# Fitting a nanobody to a LytTR-type domain

How can a binder cover exposed hydrophobic side chains while satisfying the polar groups scattered among them? That is the problem posed by this site on an HTH LytTR-type domain-containing protein from Bacteroidota, where isoleucines and phenylalanines lie beside asparagines, charged residues and open backbone. All structures and outcomes here are computed by a prediction model rather than measured, and real binding may differ.

Target sequence: MQKEKIYIQSQTGISFLDIKDILYCVAEGNYTKIMMTDNSSYIVSKHLKKIEEQLPAPIFFRCHRSWIINLNHVKEMCRNQKHTLIMNNHEAIKLSVRNIAKFRKTIDLCFNSFKN

Starting nanobody: QVQLQESGGGLEQAGDSLRLSCAASGLFSILDTMGWFRQAPGKEREFVAYIRRLGGSTYYTNSVKGRFTISRDNAKNTVYLQMNSLKPEDTAVYYCARRSPVVSGRSIRFEIYWGQGTQVTVSS

Predicted structure:
Amino acid sequence: MQKEKIYIQSQTGISFLDIKDILYCVAEGNYTKIMMTDNSSYIVSKHLKKIEEQLPAPIFFRCHRSWIINLNHVKEMCRNQKHTLIMNNHEAIKLSVRNIAKFRKTIDLCFNSFKN
Amino acid sequence: QVQLQESGGGLEQAGDSLRLSCAASGLFSILDTMGWFRQAPGKEREFVAYIRRLGGSTYYTNSVKGRFTISRDNAKNTVYLQMNSLKPEDTAVYYCARRSPVVSGRSIRFEIYWGQGTQVTVSS
């Protein structure tokens, strides 16, 4: 199946990344780190907001000022751990309190398209 | 490589109960919805029930409300359909379904993955 990709410039050159294989993007200083499902990563000289604009909403969700996660790779949400999101690679990422309402609305929008 | 395996179908008498199971493999996300469809002989496949992975909200077609209950065990990646007060009209092949978002270009669409089906027959 042809997979959709994004183009990035990293310290090693141009890479075409399969969007489905992106776990998350995280701001690190003046760079953005893109983490892949195979545990590889890419460092990009772009602000997180610019990366966010290239990624399909609502699947890619800005859960923190420094984090964008791929909701397709979130395994579960642990409510007794202050809304901790467990990724398919077992990393735990906290959903900030101020983003809980937006997160729930985003999830509901994904399910509302199910009315087809 | 999503795979769905139904079990629990069989022959029952009207008024009896039956529990269907669907074990799912592959990577899950909180965006997934799992459910059941059924197809009676000579009819089109119809929706029965679904359950959202996040939050556990359930939805039922009108003809099964109050009689069927969908539930899940997320640790086992399994959904169940408890079918009570069975009627001959419930006779069908029951299919487990998983609806997942798939990225297509810069957009999102949803795909449905199907199991092989399990026969439920209800005699009067």

Numbering is sequential along each chain and follows no antibody scheme. Each round mutates the incumbent, the best nanobody so far, in its binding loops (CDR1, CDR2 and CDR3).

## Round 1: F28N+R99V

In CDR1, the backbone of Phe28 hydrogen-bonds to target Asn88, while Arg99 in CDR3 rests on target Phe114. What happens when they become asparagine and valine?

Prediction: The pair ranks worse, and the starting design stays. The variant has no reliable pose, and the two mutations' effects cannot be separated.

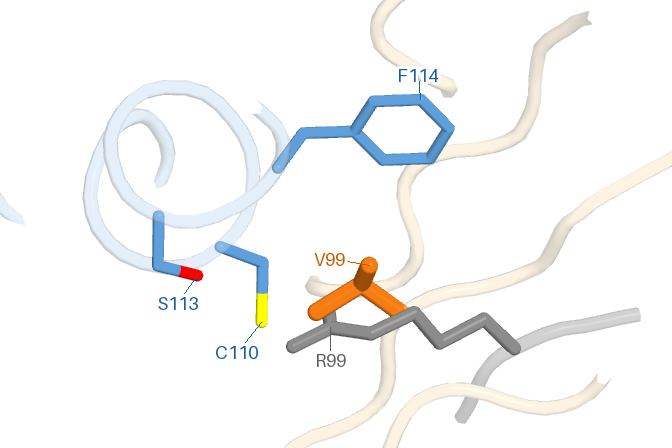
R99V near target Cys110, Ser113 and Phe114, with the old side chain gray, the new one orange and target residues blue. The close-ups each come from a single predicted structure, whose polar contacts are dashed; the text follows the consensus of the predictions, so the two can differ.

## Round 2: L31P

Leu31 in CDR1 lies against target Leu71 and Cys110. How does proline fare there?

Prediction: It is predicted to bind far worse and is dropped. No clear pose emerges. Proline restricts the backbone and lacks an amide hydrogen, so it may distort the loop beside the bond between binder Ile30 and target Val74.

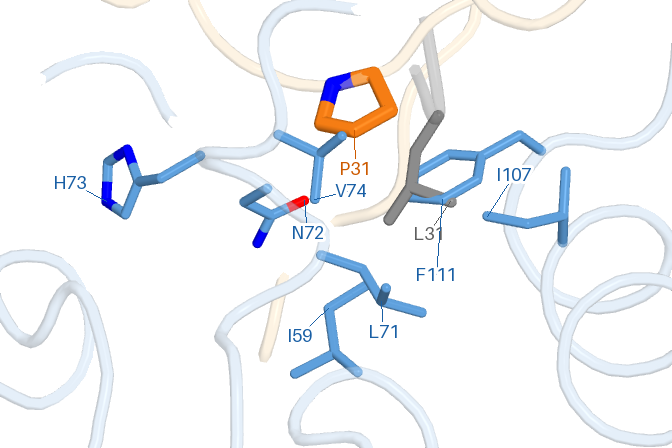
L31P with target Leu71, Asn72 and Val74.

## Round 3: L31I+G105F

Leu31 contacts target Leu71 and Cys110, while Gly105 in CDR3 only grazes target Glu4 and Ile19. What if they become isoleucine and phenylalanine?

Prediction: The modelled interaction gets stronger, making this the incumbent. Ile31 keeps both contacts and adds target Asn72. Phe105 spreads over target Lys3, Glu4, Lys5, Ile19 and Pro56. The ring plausibly buries surface that glycine leaves open, though either mutation could supply the gain.

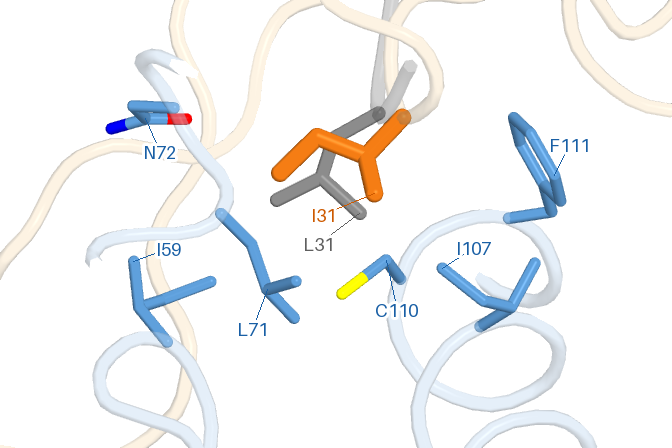
L31I with target Leu71, Asn72 and Cys110.

## Round 4: P101D+S104R

In CDR3, the Pro101 backbone hydrogen-bonds to target Asn72, and Ser104 bonds to target Glu4. What do aspartate and arginine do in their places?

Prediction: Together they are computed to be highly unfavorable and are discarded. The complex cannot be placed with confidence. Losing proline's rigidity or crowding charges into the interface could be responsible.

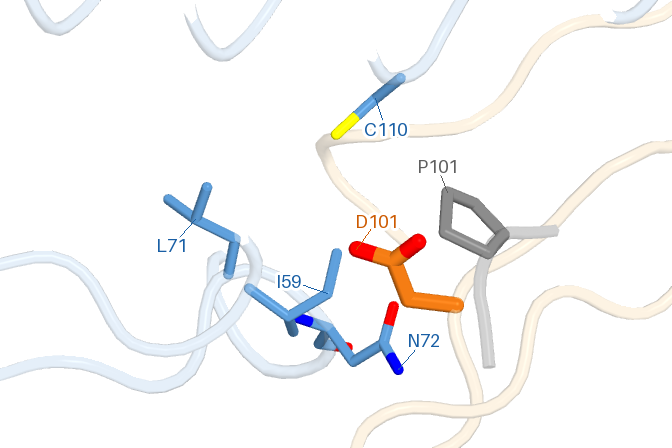
P101D laid onto the earlier design's pose, near target Ile59, Asn72 and Cys110.

## Round 5: F110N

The nanobody's Phe110, in CDR3, sits against target Cys110 and Ser113. What follows from a change to asparagine?

Prediction: This is predicted to weaken binding greatly, so phenylalanine stays. No dependable pose remains. A small amide probably cannot replace the ring's packing, whether against the target or within the loop.

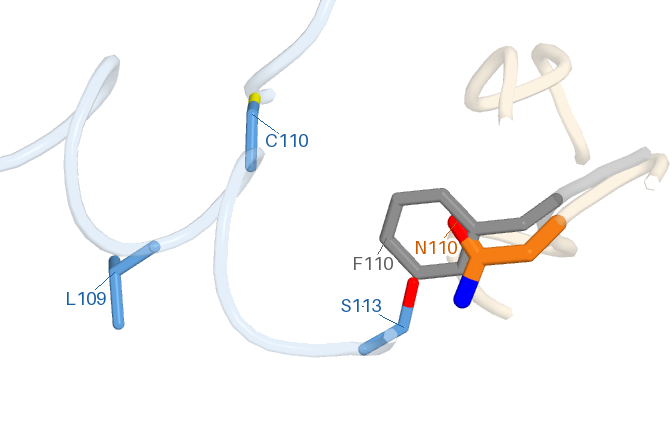
F110N with target Leu109, Cys110 and Ser113.

## Round 6: I30V

Ile30 in CDR1 makes a backbone-to-backbone hydrogen bond with target Val74 and contacts target Val74, Glu76 and Phe103. How does valine, one carbon smaller, compare?

Prediction: Valine ranks worse and is not kept. The backbone bond and the Val74 and Glu76 contacts survive, but Phe103 is out of reach, suggesting that valine fills this spot less well.

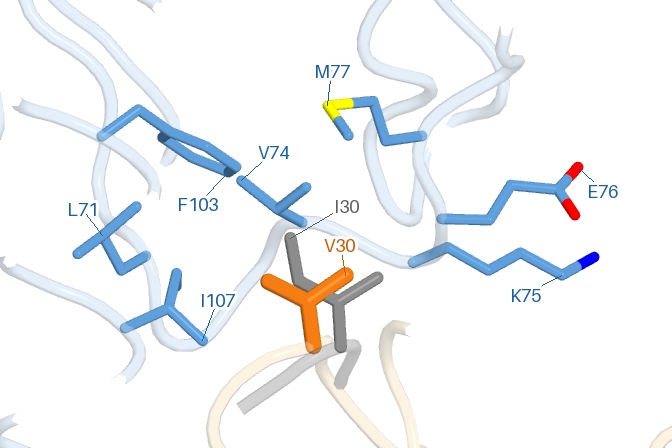
I30V with target Val74, Glu76 and Phe103.

## Round 7: I30M+A97L

Ile30 meets target Val74, Glu76 and Phe103, whereas Ala97, at the base of CDR3, has no lasting target contact. What comes of methionine and leucine here?

Prediction: The variant is predicted to bind much worse and is set aside. Its pose is uncertain. Flexible methionine may fit poorly, or leucine may crowd the loop's base.

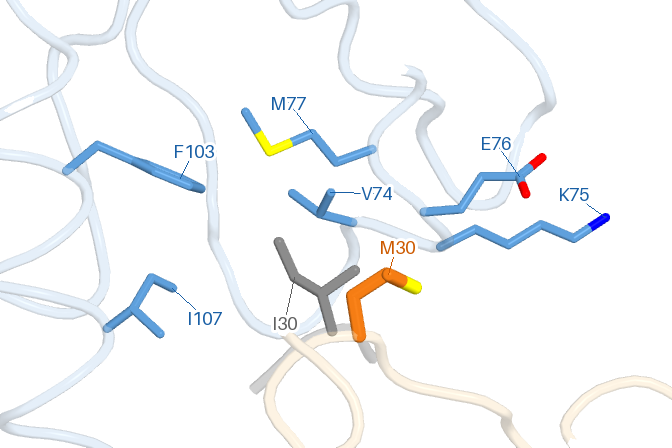
I30M laid onto the earlier design's pose, near target Val74, Glu76 and Phe103.

## Round 8: G35R

Gly35, at the end of CDR1, just brushes target Phe114. What does arginine bring?

Prediction: The modelled interaction gets weaker, and glycine remains. The nanobody adopts a different pose, in which Arg35 finds no steady target partner. Its bulk may be incompatible with the earlier arrangement.

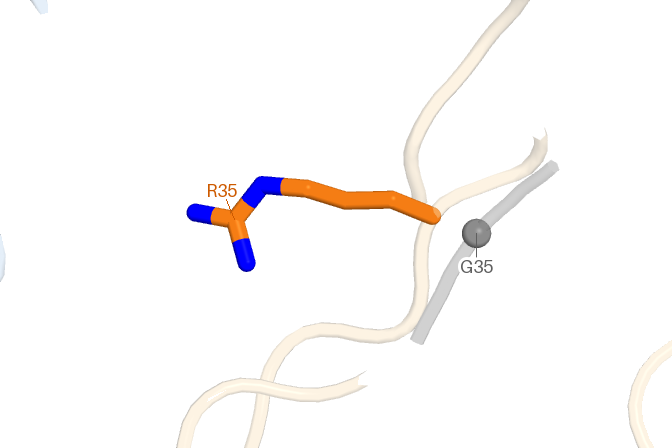
G35R with the old binder laid onto the new pose and no target residue near enough to draw.

## Round 9: R52S

Arg52 in CDR2 forms a salt bridge with target Asp108, leans on target Phe111 and hydrogen-bonds to target Asn112. How does serine perform?

Prediction: Serine ranks far worse and is rejected. There is no trustworthy pose, but such a short, neutral side chain is unlikely to span arginine's partners.

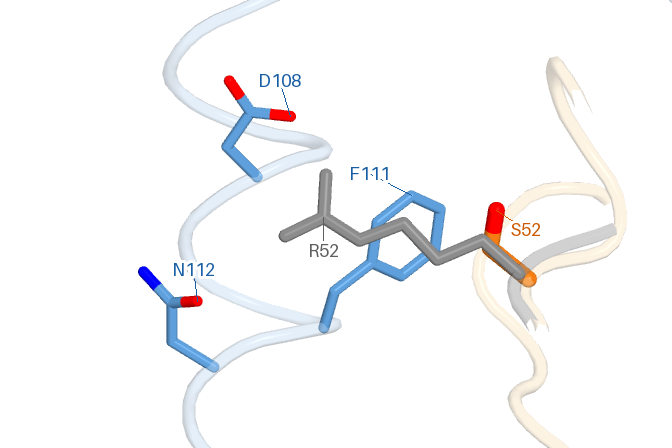
R52S with target Asp108, Phe111 and Asn112.

## Round 10: S107G

Ser107 in CDR3 makes no persistent contact with the target. What is the effect of glycine?

Prediction: The mutation is computed to be favorable and is carried forward. Gly107 has no steady partner either, and binder Phe105 loses its contact with target Lys5, so the contacts do not explain the gain. Glycine may ease a turn in the loop.

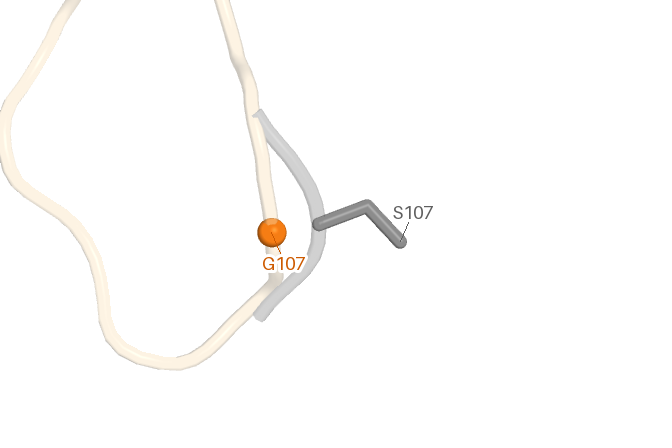
S107G, with no target residue close enough to draw.

## Round 11: T33I

Thr33 in CDR1 touches target Phe114. What happens with isoleucine?

Prediction: Isoleucine is predicted to strengthen binding and joins the incumbent. It lies along target Asn112, Ser113 and Phe114. It keeps threonine's branched shape while replacing the hydroxyl with hydrocarbon, which probably suits the aromatic neighbor.

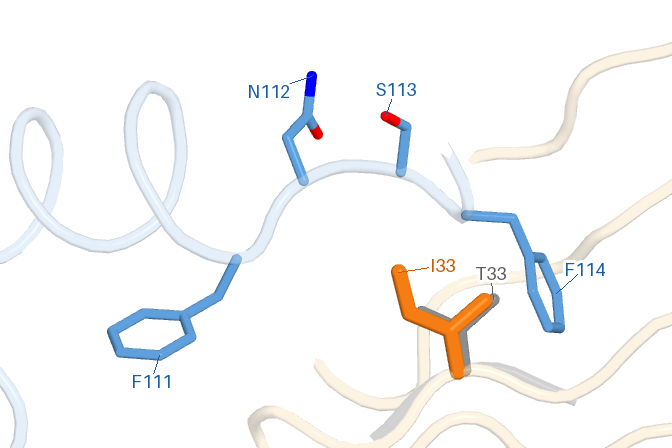
T33I with target Phe111, Asn112, Ser113 and Phe114.

## Round 12: F28L+V103A

Phe28 now only skims target Val74, Lys75 and Asn88. Val103 in CDR3 contacts target Ile19, Lys20, Ile59, Phe60 and Asn72. How do leucine and alanine compare?

Prediction: The pair ranks better, and both are kept. Leu28 remains peripheral, while Ala103 touches only target Ile59 and Phe60. Elsewhere, binder Ser29 regains a hydrogen bond to the target's Leu71 backbone, and binder Ile30 loses target Phe103. Smaller side chains may let the loops settle, but neither mutation can be credited alone.

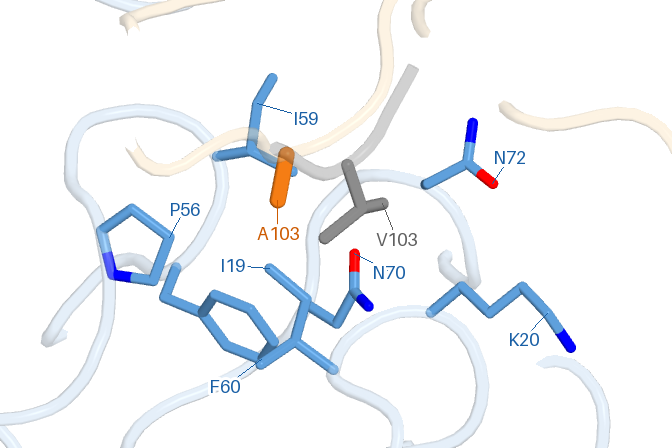
V103A with target Ile19, Ile59, Phe60 and Asn72.

## Round 13: L28I+S29L

Leu28 lightly touches target Val74, Lys75 and Asn88. Its neighbor Ser29 hydrogen-bonds to the target backbone at Leu71 and Val74 and rests on target Asn72. What if they become isoleucine and leucine?

Prediction: The modelled interaction gets much weaker, and the incumbent stands. No convincing pose is found. Leucine has no hydroxyl to make serine's bonds, a likely cost, although Ile28 may contribute.

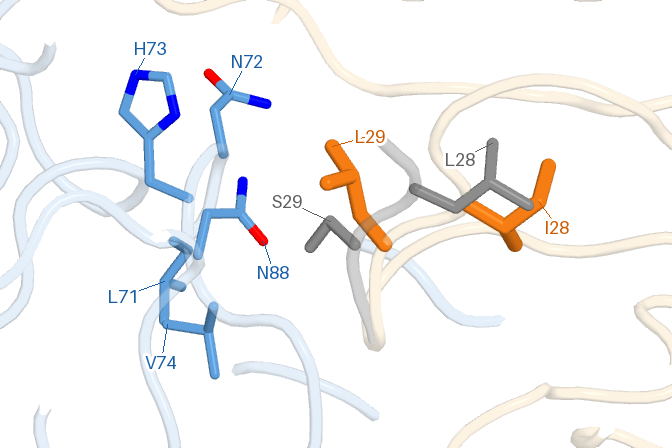
L28I+S29L with target Leu71, Asn72, Val74 and Asn88.

## Round 14: A103Y

Ala103 sits on target Ile59 and Phe60. What does a tyrosine do here?

Prediction: It is predicted to bind worse, so alanine stays. Tyr103 adds contacts with target Ile19, Lys20 and Pro56 and hydrogen bonds to target Asn70 and Asn72. However, the pose shifts, and binder Ser29, Ile31 and Ile33 lose their respective contacts with target Leu71, Cys110 and Phe111. The ring seems to gain local contacts at the expense of CDR1's fit.

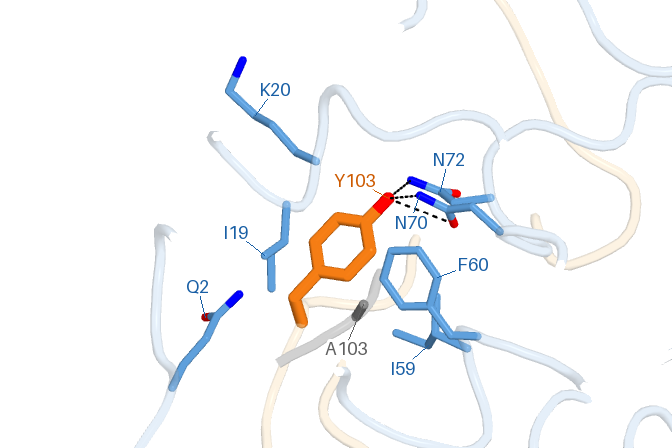
A103Y with target Ile59, Phe60, Asn70 and Asn72.

## Round 15: S29Q+R99I

Ser29 bonds to the target backbone at Leu71 and Val74. Arg99 does so at Cys110 and Asn112, and also touches target Phe114. How do glutamine and isoleucine fare?

Prediction: The combination is computed to be strongly unfavorable and is dropped. Gln29 touches target Asn72 and bonds to target Asn88, and Ile99 still meets Phe114. Both positions lose their bonds to the target backbone, and either loss could explain the result.

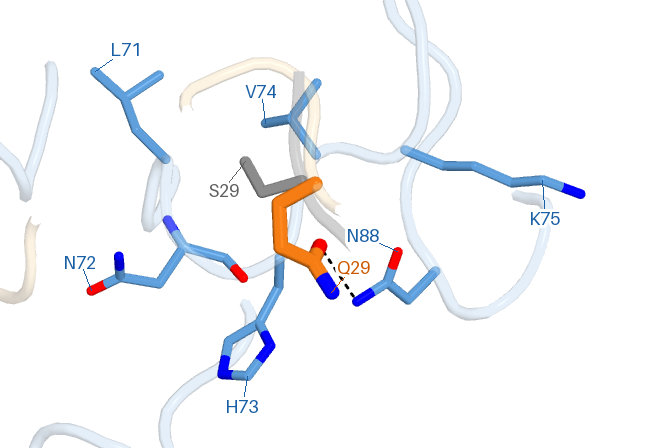
S29Q with target Leu71, Asn72, Val74 and Asn88.

## Round 16: F105V

Phe105 covers target Glu4, Lys5, Ile19 and Pro56, and its backbone hydrogen-bonds to Glu4. What changes with valine?

Prediction: The design ranks far worse, and phenylalanine is retained. Val105 reaches only target Lys3 and Ile19, and the backbone bond is gone. Hydrophobicity alone appears insufficient without the ring's breadth.

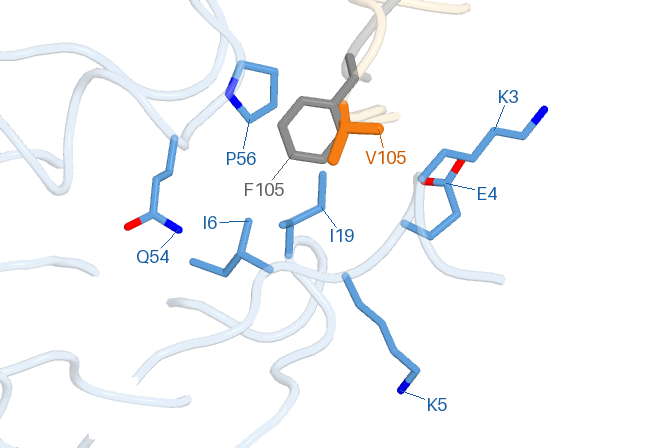
F105V with target Lys3, Glu4, Ile19 and Pro56.

## Round 17: L27F+I30L

Leu27 in CDR1 contacts target Asn88, while Ile30 lies on target Val74 and Glu76. What results from phenylalanine and leucine?

Prediction: These mutations are predicted to weaken binding and are not adopted. Phe27 adds target His73 and Lys75, and Leu30 keeps isoleucine's contacts, but binder Ser29 loses its bond to target Leu71. Either mutation may nudge the loop out of position.

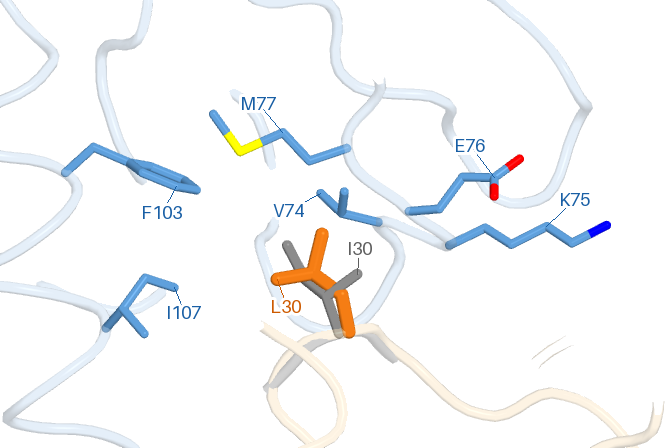
I30L with target Val74, Glu76 and Phe103.

## Round 18: S29K

Ser29 rests on target Asn72 and bonds to the backbone of target Leu71 and Val74. How does lysine compare?

Prediction: Lysine is predicted to bind far worse, leaving serine in place. It still touches Asn72 but makes neither hydrogen bond. Together with the leucine and glutamine variants, this single mutation suggests that the spot suits a small hydroxyl side chain.

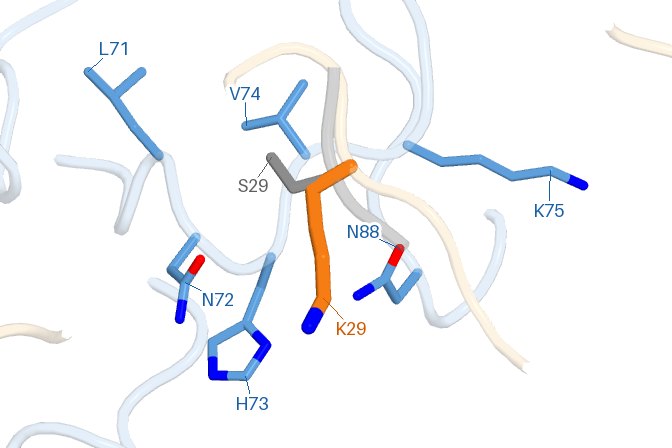
S29K with target Leu71, Asn72 and Val74.

## Round 19: I30D

Ile30 pairs its backbone with target Val74 and lies against that residue and target Glu76. What happens with aspartate?

Prediction: Aspartate is computed to be very unfavorable and is discarded. The model settles on no reliable pose. A carboxylate is probably costly to bury here, especially beside the negative Glu76.

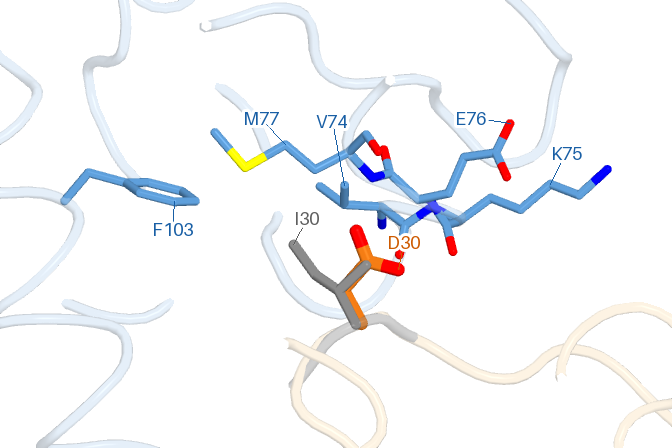
I30D laid onto the earlier design's pose, near target Val74, Glu76 and Phe103.

## The resulting design: F28L+L31I+T33I+V103A+G105F+S107G

The incumbent from round 12 is the best overall. It ranks far better than the starting nanobody, and its interface is predicted with confidence.

Final nanobody: QVQLQESGGGLEQAGDSLRLSCAASGLLSIIDIMGWFRQAPGKEREFVAYIRRLGGSTYYTNSVKGRFTISRDNAKNTVYLQMNSLKPEDTAVYYCARRSPVASFRGIRFEIYWGQGTQVTVSS

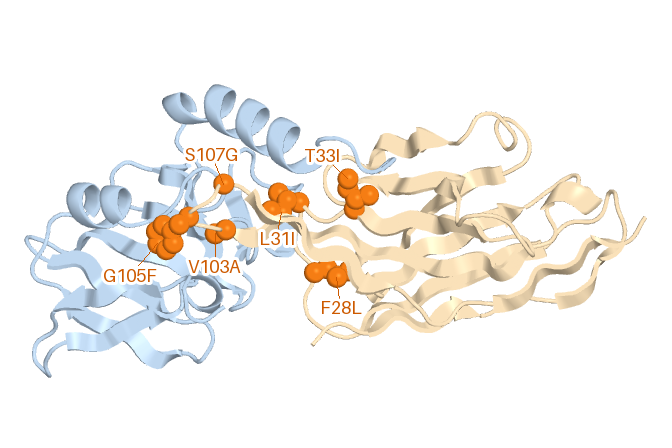
The whole final complex, with the target pale blue, the binder pale orange and side chains that differ from the start as orange spheres.

## What does this target want from a binder?

In CDR1, the predictions favor a close fit to the target backbone at Leu71 and Val74, made by a small serine at position 29 and an isoleucine at 30. Isoleucine is also favored at 33, against target Phe111 and Phe114. Ile31 meets target Leu71 and Cys110, though it is only introduced as part of a pair.

In CDR2, they favor a long arginine at 52, which ends up against target Phe111 without its earlier salt bridge. In CDR3, they favor a broad ring at 105 over target Glu4, Lys5, Ile19 and Pro56, phenylalanine at 110, a small side chain at 103 and glycine at 107. Binder Arg99, Pro101 and Ser104 supply hydrogen bonds and appear worth keeping, on the evidence of paired mutations.

The predictions disfavor long side chains at 29, a smaller or acidic one at 30, proline at 31, arginine at 35, tyrosine at 103, and trimming positions 52, 105 or 110. Extra contacts are not expected to improve binding when they come with a poorer fit between CDR1 and the target backbone.